User: The target is a bacterial BON domain-containing protein.

Target: MVDDWTINVRVETELVKNWVDTKQIDFSTISGVVYIKGKLDFQLDVFVNPNEQDYFERKAMVEVEKLKRVERNIKKIPGVRAVKFELENWFKMGARWVKLKTQVIPGNK

Starting minibinder: SISLEDGPPKGSVVKGADGKEYTVNISAKEPIEIVHRVLEAIVDEIFLNPDKTYIKRVLHKGNLFEVTVELKGDYLDVTVKEVTELLNQ

Predicted starting complex, target first:
């Protein structure tokens, strides 16, 4: 049986492999259930600068596909029974991941 | 706009861009909980009418929030505005 420590190491490896900024994310494993919380950002800026007009579209497409890969690969880790995401900047809408752009406006006065 | 993950503590007094003082009535993490609660409540409506702008009011820990949600392709544009109606009592 793969223990929770080994699962956590493999989760971190998967996140790093996909260029996730692990400083903003908290993950833990309890009895084979992986909890992933916080802000999940991809460090795509380390690549050569693309044409600016298509940059956001290409980045959004890459981010969705990378998140799908991260989810899939974490679920495949031996010993993982479930993966629970509680992300600040992503929402799973059915089977679809969408990114959240949240702004907070102070109250009226 | 910047995430409120590390904003001033609740109860702090901050100065707005208009020069007026405001009391912070939410912590940096409370907007995330409110946003997810609203999104879970309206997700089926968003599937049916994805081009619509959704405006919902949510009471959270005695404070009223107005949440505006708009789907823009692969992301949701979400604005959280505290409504001061309950704060003026």
């Amino acid at each position: 049986m793969v223990d929770d420590w080994t699962i956590n190491v493999r989760v971190e490896t998967e996140l790093v492999k996909n260029w996730v900024d692990t400083k903003q994310i908290d993950f833990s494993t309890i009895s084979g259930v992986v909890y992933i919380k916080g802000k999940l950002d991809f460090q795509l800026d380390v690549f050569v600068n693309p044409n600016e007009q298509d940059y956001f579209e290409r980045k959004a497409m890459v981010e969705v596909e990378k998140l799908k890969r991260v989810e899939r690969n974490i679920k495949k880790i031996p010993g993982v029974r479930a993966v629970k995401f509680e992300l600040e900047n992503w929402f799973k809408m059915g089977a679809r991941w969408v990114k959240l752009k949240t702004q907070v406006i102070p109250g009226n006065k | 706009s910047i995430s409120l993950e590390d904003g001033p503590p609740k109860g702090s007094v901050v100065k707005g861009a208009d020069g007026k003082e405001y009391t912070v009535n939410i912590s940096a993490k409370e907007p995330i909980e409110i946003v997810h609660r609203v999104l879970e409540a309206i997700v089926d409506e968003i599937f049916l009418n994805p081009d619509k702008t959704y405006i919902k009011r949510v009471l959270h820990k005695g404070n009223l929030f107005e949440v505006t949600v708009e789907l823009k392709g692969d992301y949701l544009d979400v604005t959280v505005k505290e409504v001061t109606e309950l704060l003026n009592q």

All structures and outcomes here are computed, with nothing measured in a lab.

Binder L39 touches target F91 and L100, binder I46 touches target M93, and binder L76 touches target V98 and L100. Can L39→A/I46→Y/L76→V be regarded as beneficial?

Expert: No, it is predicted to be highly detrimental. No reliable complex emerges. Shrinking both leucines may hollow out the hydrophobic interface, though no swap is isolated.

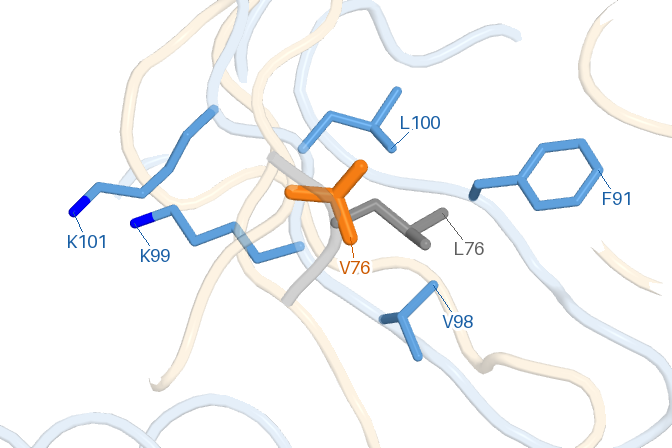
L76→V laid onto the earlier pose near target V98 and L100, with the old side chain gray, the new orange and target residues blue. Here and below, any dashes link polar atoms that lie close in one sampled model; some don't hold up in repeat predictions, and the text doesn't count them.

User: Binder strand residue E82 only grazes target I105 and G107. True or false: E82→D strengthens binding.

Expert: True, predicted binding improves, making this the incumbent, the design that subsequent swaps build on. D82 forms a backbone hydrogen bond with target I105 and rests against P106 and G107. The shorter acid probably lets the chains draw closer.

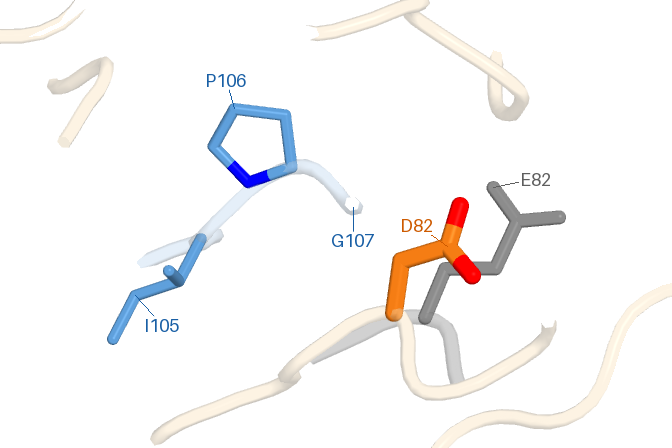
E82→D beside target I105, P106 and G107.

User: Binder I2 has no stable contact, while L76 and V80 pair with the target backbone at K99/K101 and Q103/I105. What happens with I2→L/L76→Q/V80→N?

Expert: Predicted binding gets far weaker, with no dependable placement. Polar amides may suit this hydrophobic strand poorly.

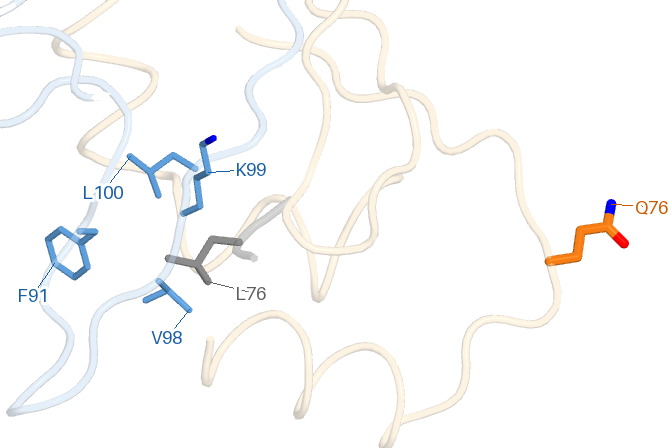
L76→Q laid onto the earlier pose near target F91, V98 and L100.

User: Binder Y22 and K29 lack steady contacts, and L71 touches target M93. What's the verdict on Y22→F/K29→R/L71→G?

Expert: Unfavorable: weaker predicted binding. F22 meets target P106 and R29 skims the target, but G71 leaves target M93, and backbone bonds to target R96 and K99 disappear. Glycine may loosen the adjoining binder loop.

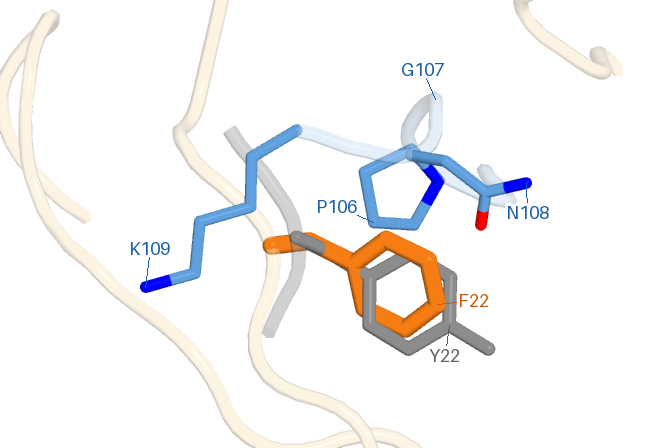
Y22→F near target P106 and G107, with the old binder laid onto the new pose.

User: Binder V78 pairs with the backbone of target K101 and Q103. Can I order V78→E without worrying about losing binding?

Expert: No, binding is expected to drop sharply. No convincing complex forms, plausibly because strand pairing would bury a charge.

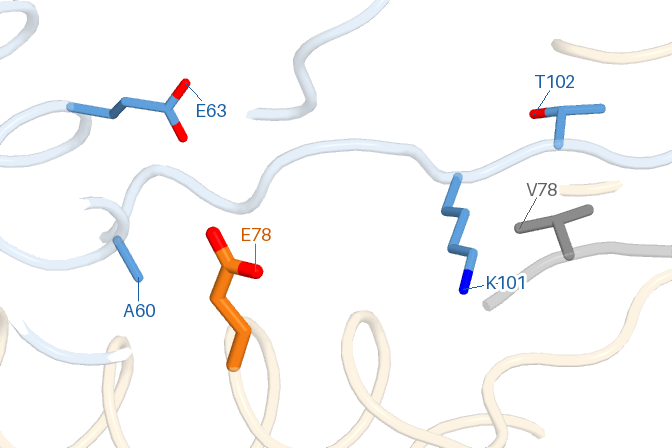
V78→E laid onto the earlier pose near target K101 and T102.

User: Binder loop residue D74 touches target A60 and V64 and bonds to the K99 backbone. Is binding better with D74→I?

Expert: No, it is predicted to be about the same, so the incumbent stays. I74 retains target A60 and the backbone bond, suggesting the charge is dispensable.

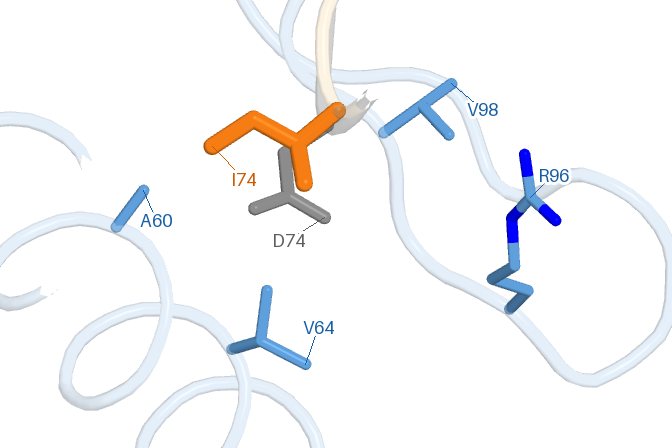
D74→I beside target A60 and V64.

User: Binder D82 bonds to target I105 and lies against P106 and G107. Can D82→T be considered beneficial?

Expert: No, the predicted effect is strongly detrimental. T82 only brushes those residues, losing the backbone bond, and binder F47 loses target M93. Branched, neutral threonine may fit this spot less well than aspartate.

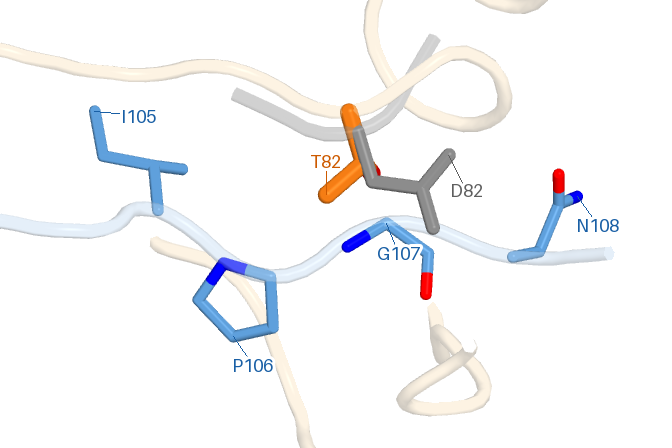
D82→T beside target I105, P106 and G107.

User: Binder helix residue H36 hydrogen-bonds to the target L87 backbone and touches L100. True or false: H36→L strengthens binding.

Expert: False; predicted binding is essentially unchanged, and histidine stays. L36 merely grazes target L87, F91 and L100. New contacts elsewhere, with target Q103 and K109, may offset the lost bond.

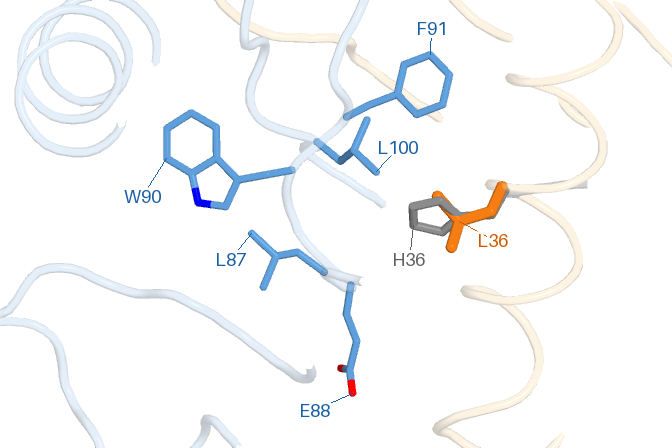
H36→L near target L87, F91 and L100.

User: Binder I46 touches target M93, while binder K81 and D82 both engage target I105. What happens with I46→Y/K81→V/D82→H?

Expert: Modelled binding gets much weaker, and the binder has no trustworthy placement. Losing aspartate is a plausible cause given the threonine trial, but the other swaps may contribute.

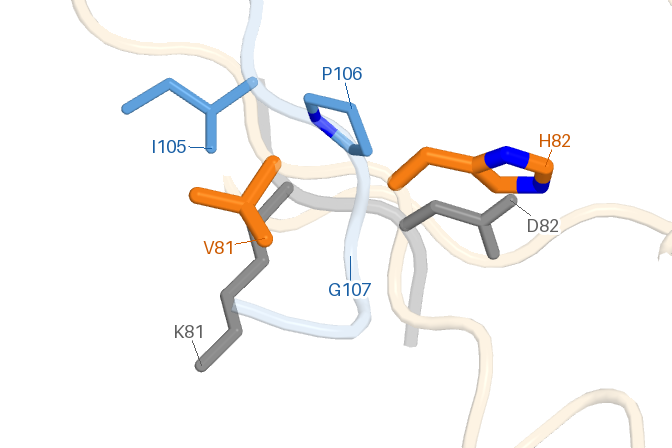
K81→V/D82→H near target I105, P106 and G107.

User: Binder strand residue E21 has no lasting target contact. What's the verdict on E21→F?

Expert: Unfavorable: far weaker predicted binding, without a reliable complex. The contacts do not explain this.

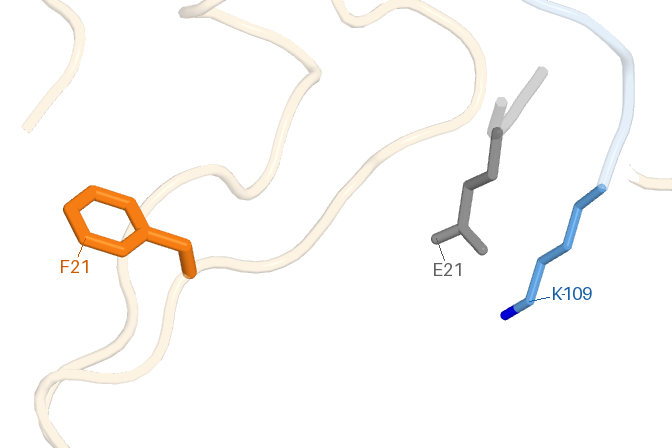
E21→F laid onto the earlier pose near target K109.

User: G7, in the binder's N-terminal loop, has no steady contact. Can I order G7→L without risking binding?

Expert: Yes, binding is predicted to improve greatly, and this becomes the incumbent. L7 settles against target V104, binder S1 meets target Q103, and binder I2 and L4 form backbone bonds with target V104 and T102. Leucine probably anchors a flexible tail along the target strand.

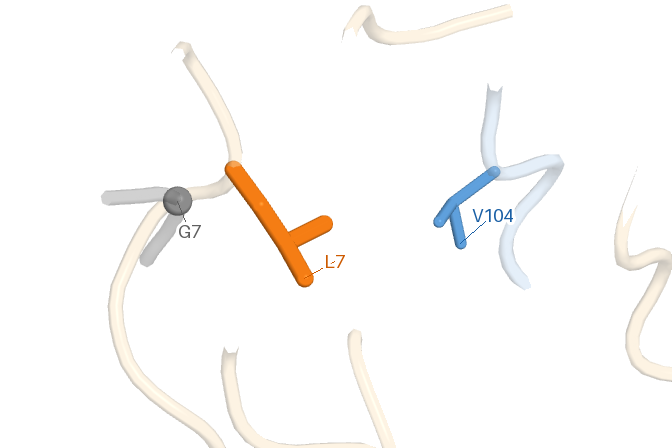
G7→L beside target V104.

User: Binder V35 grazes target L100 and T102, while binder T79 and D82 engage target I105. Is binding better with V35→L/T79→Q/D82→Y?

Expert: No, it is computed to be far worse. L35 reaches target T102 and Q79 keeps target I105. Y82 retains its backbone bond but loses target P106 and G107, and binder L7 leaves target V104. The bulky ring may disturb the fit, though blame cannot be assigned to it alone.

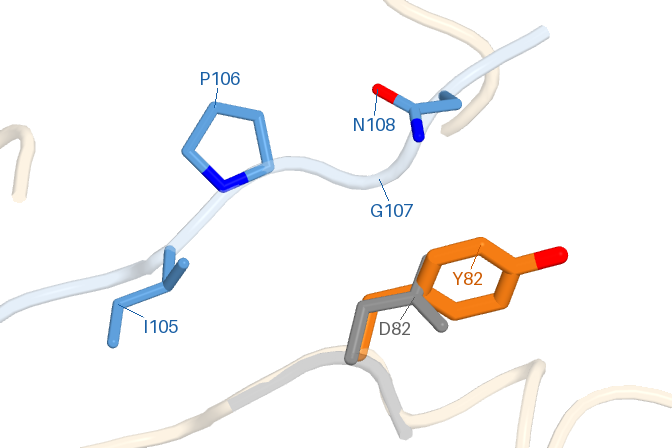
D82→Y near target I105, P106 and G107.

User: Binder L4 bonds to target T102, binder L7 touches target V104, and binder Y75 touches target F56, E57, K99 and K101. Is L4→F/L7→V/Y75→F beneficial?

Expert: No, it is predicted to be very detrimental. F4 shifts to target E88, V7 keeps target V104, and F75 loses target F56 and E57. A displaced tail and reduced contact with the target helix could both matter.

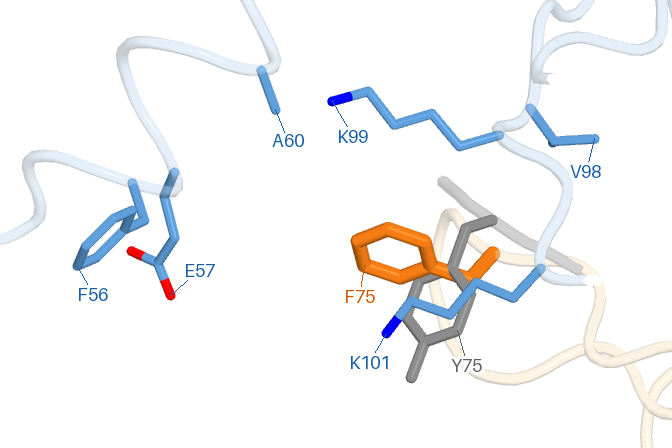
Y75→F near target F56, E57, K99 and K101.

User: Binder V24 grazes target P106, binder F47 touches target M93 and G94, and binder V78 pairs with target K101 and Q103. True or false: V24→M/F47→M/V78→I strengthens binding.

Expert: True, predicted binding improves, and all three enter the incumbent. M24 rests on target P106, M47 keeps target M93, and I78 adds target L100 and T102 while staying paired. Fuller hydrophobic packing may outweigh the loss of binder L4's backbone bond, but no single swap can be credited.

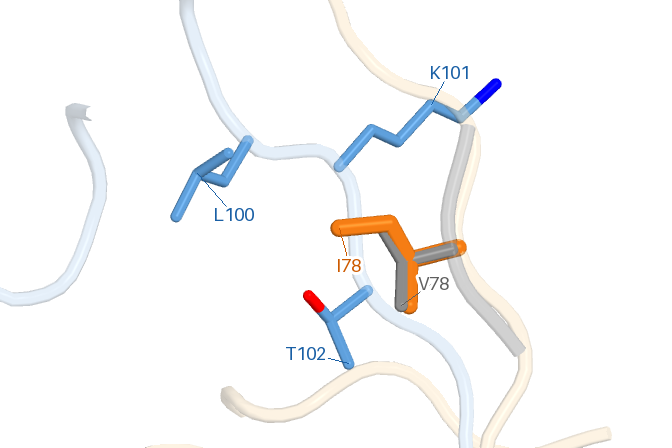
V78→I beside target L100, K101 and T102.

User: Binder I2 bonds to the target V104 backbone and touches P106. What happens with I2→Y?

Expert: Nothing really; predicted binding is roughly unchanged, and isoleucine stays. Y2 keeps both interactions, although some contacts elsewhere fade. Backbone pairing probably makes this position tolerant.

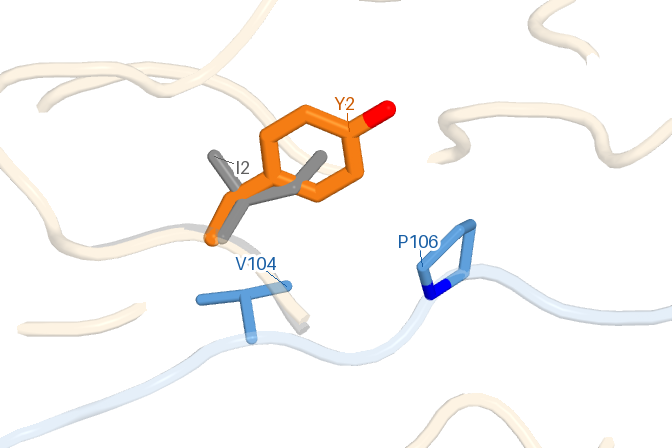
I2→Y beside target V104 and P106.

User: Binder L76 nestles against target V98 and L100. What's the verdict on L76→W?

Expert: Unfavorable: weaker modelled binding. W76 keeps its backbone pairing but trades target L100 for M93, and salt bridges to target K39 and E88 vanish. Leucine's size and shape seem to fit better.

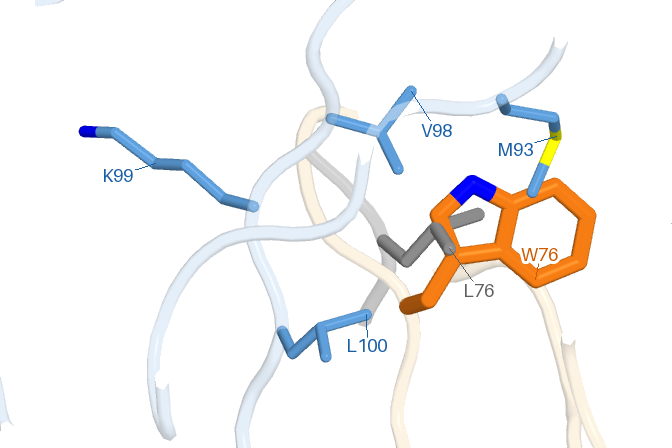
L76→W near target M93, V98 and L100.

User: Which design is best overall?

Expert: The incumbent carrying G7→L/V24→M/F47→M/V78→I/E82→D, predicted to bind far better than the start: SISLEDLPPKGSVVKGADGKEYTMNISAKEPIEIVHRVLEAIVDEIMLNPDKTYIKRVLHKGNLFEVTVELKGDYLDITVKDVTELLNQ

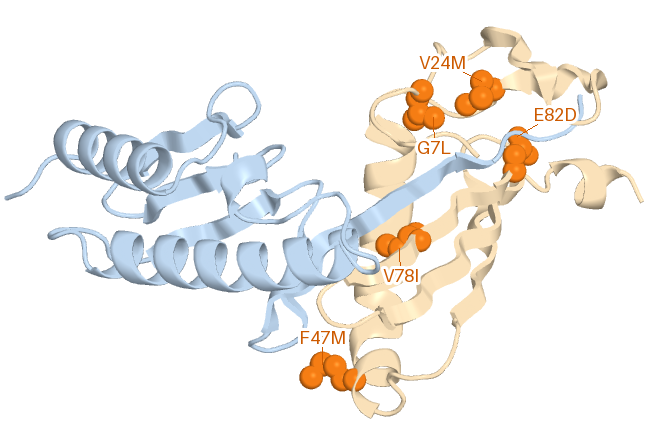
The final complex, with the target pale blue, the binder pale orange and side chains that differ from the start as orange spheres.

User: What does this target want from a binder?

Expert: The predictions favor backbone pairing between binder positions 74 to 82 and target K99 to I105, supported by well-sized side chains: leucine at 76, a branched hydrophobic residue at 78 and compact aspartate at 82. Binder Y75 and V80 are worth keeping, though neither is changed alone.

They also favor leucine at binder position 7, apparently fastening the tail to target V104, and a hydrophobic helix face, binder L39, V43, I46 and M47, over target F91, M93 and L100. Binder Y22 and M24 cover target P106, while binder positions 2, 36 and 74 tolerate the single swaps tried.

On the binder, the predictions argue against an acid at 78, tryptophan or possibly smaller or polar residues at 76, replacing D82, and phenylalanine at 21, even though E21 has no steady target contact.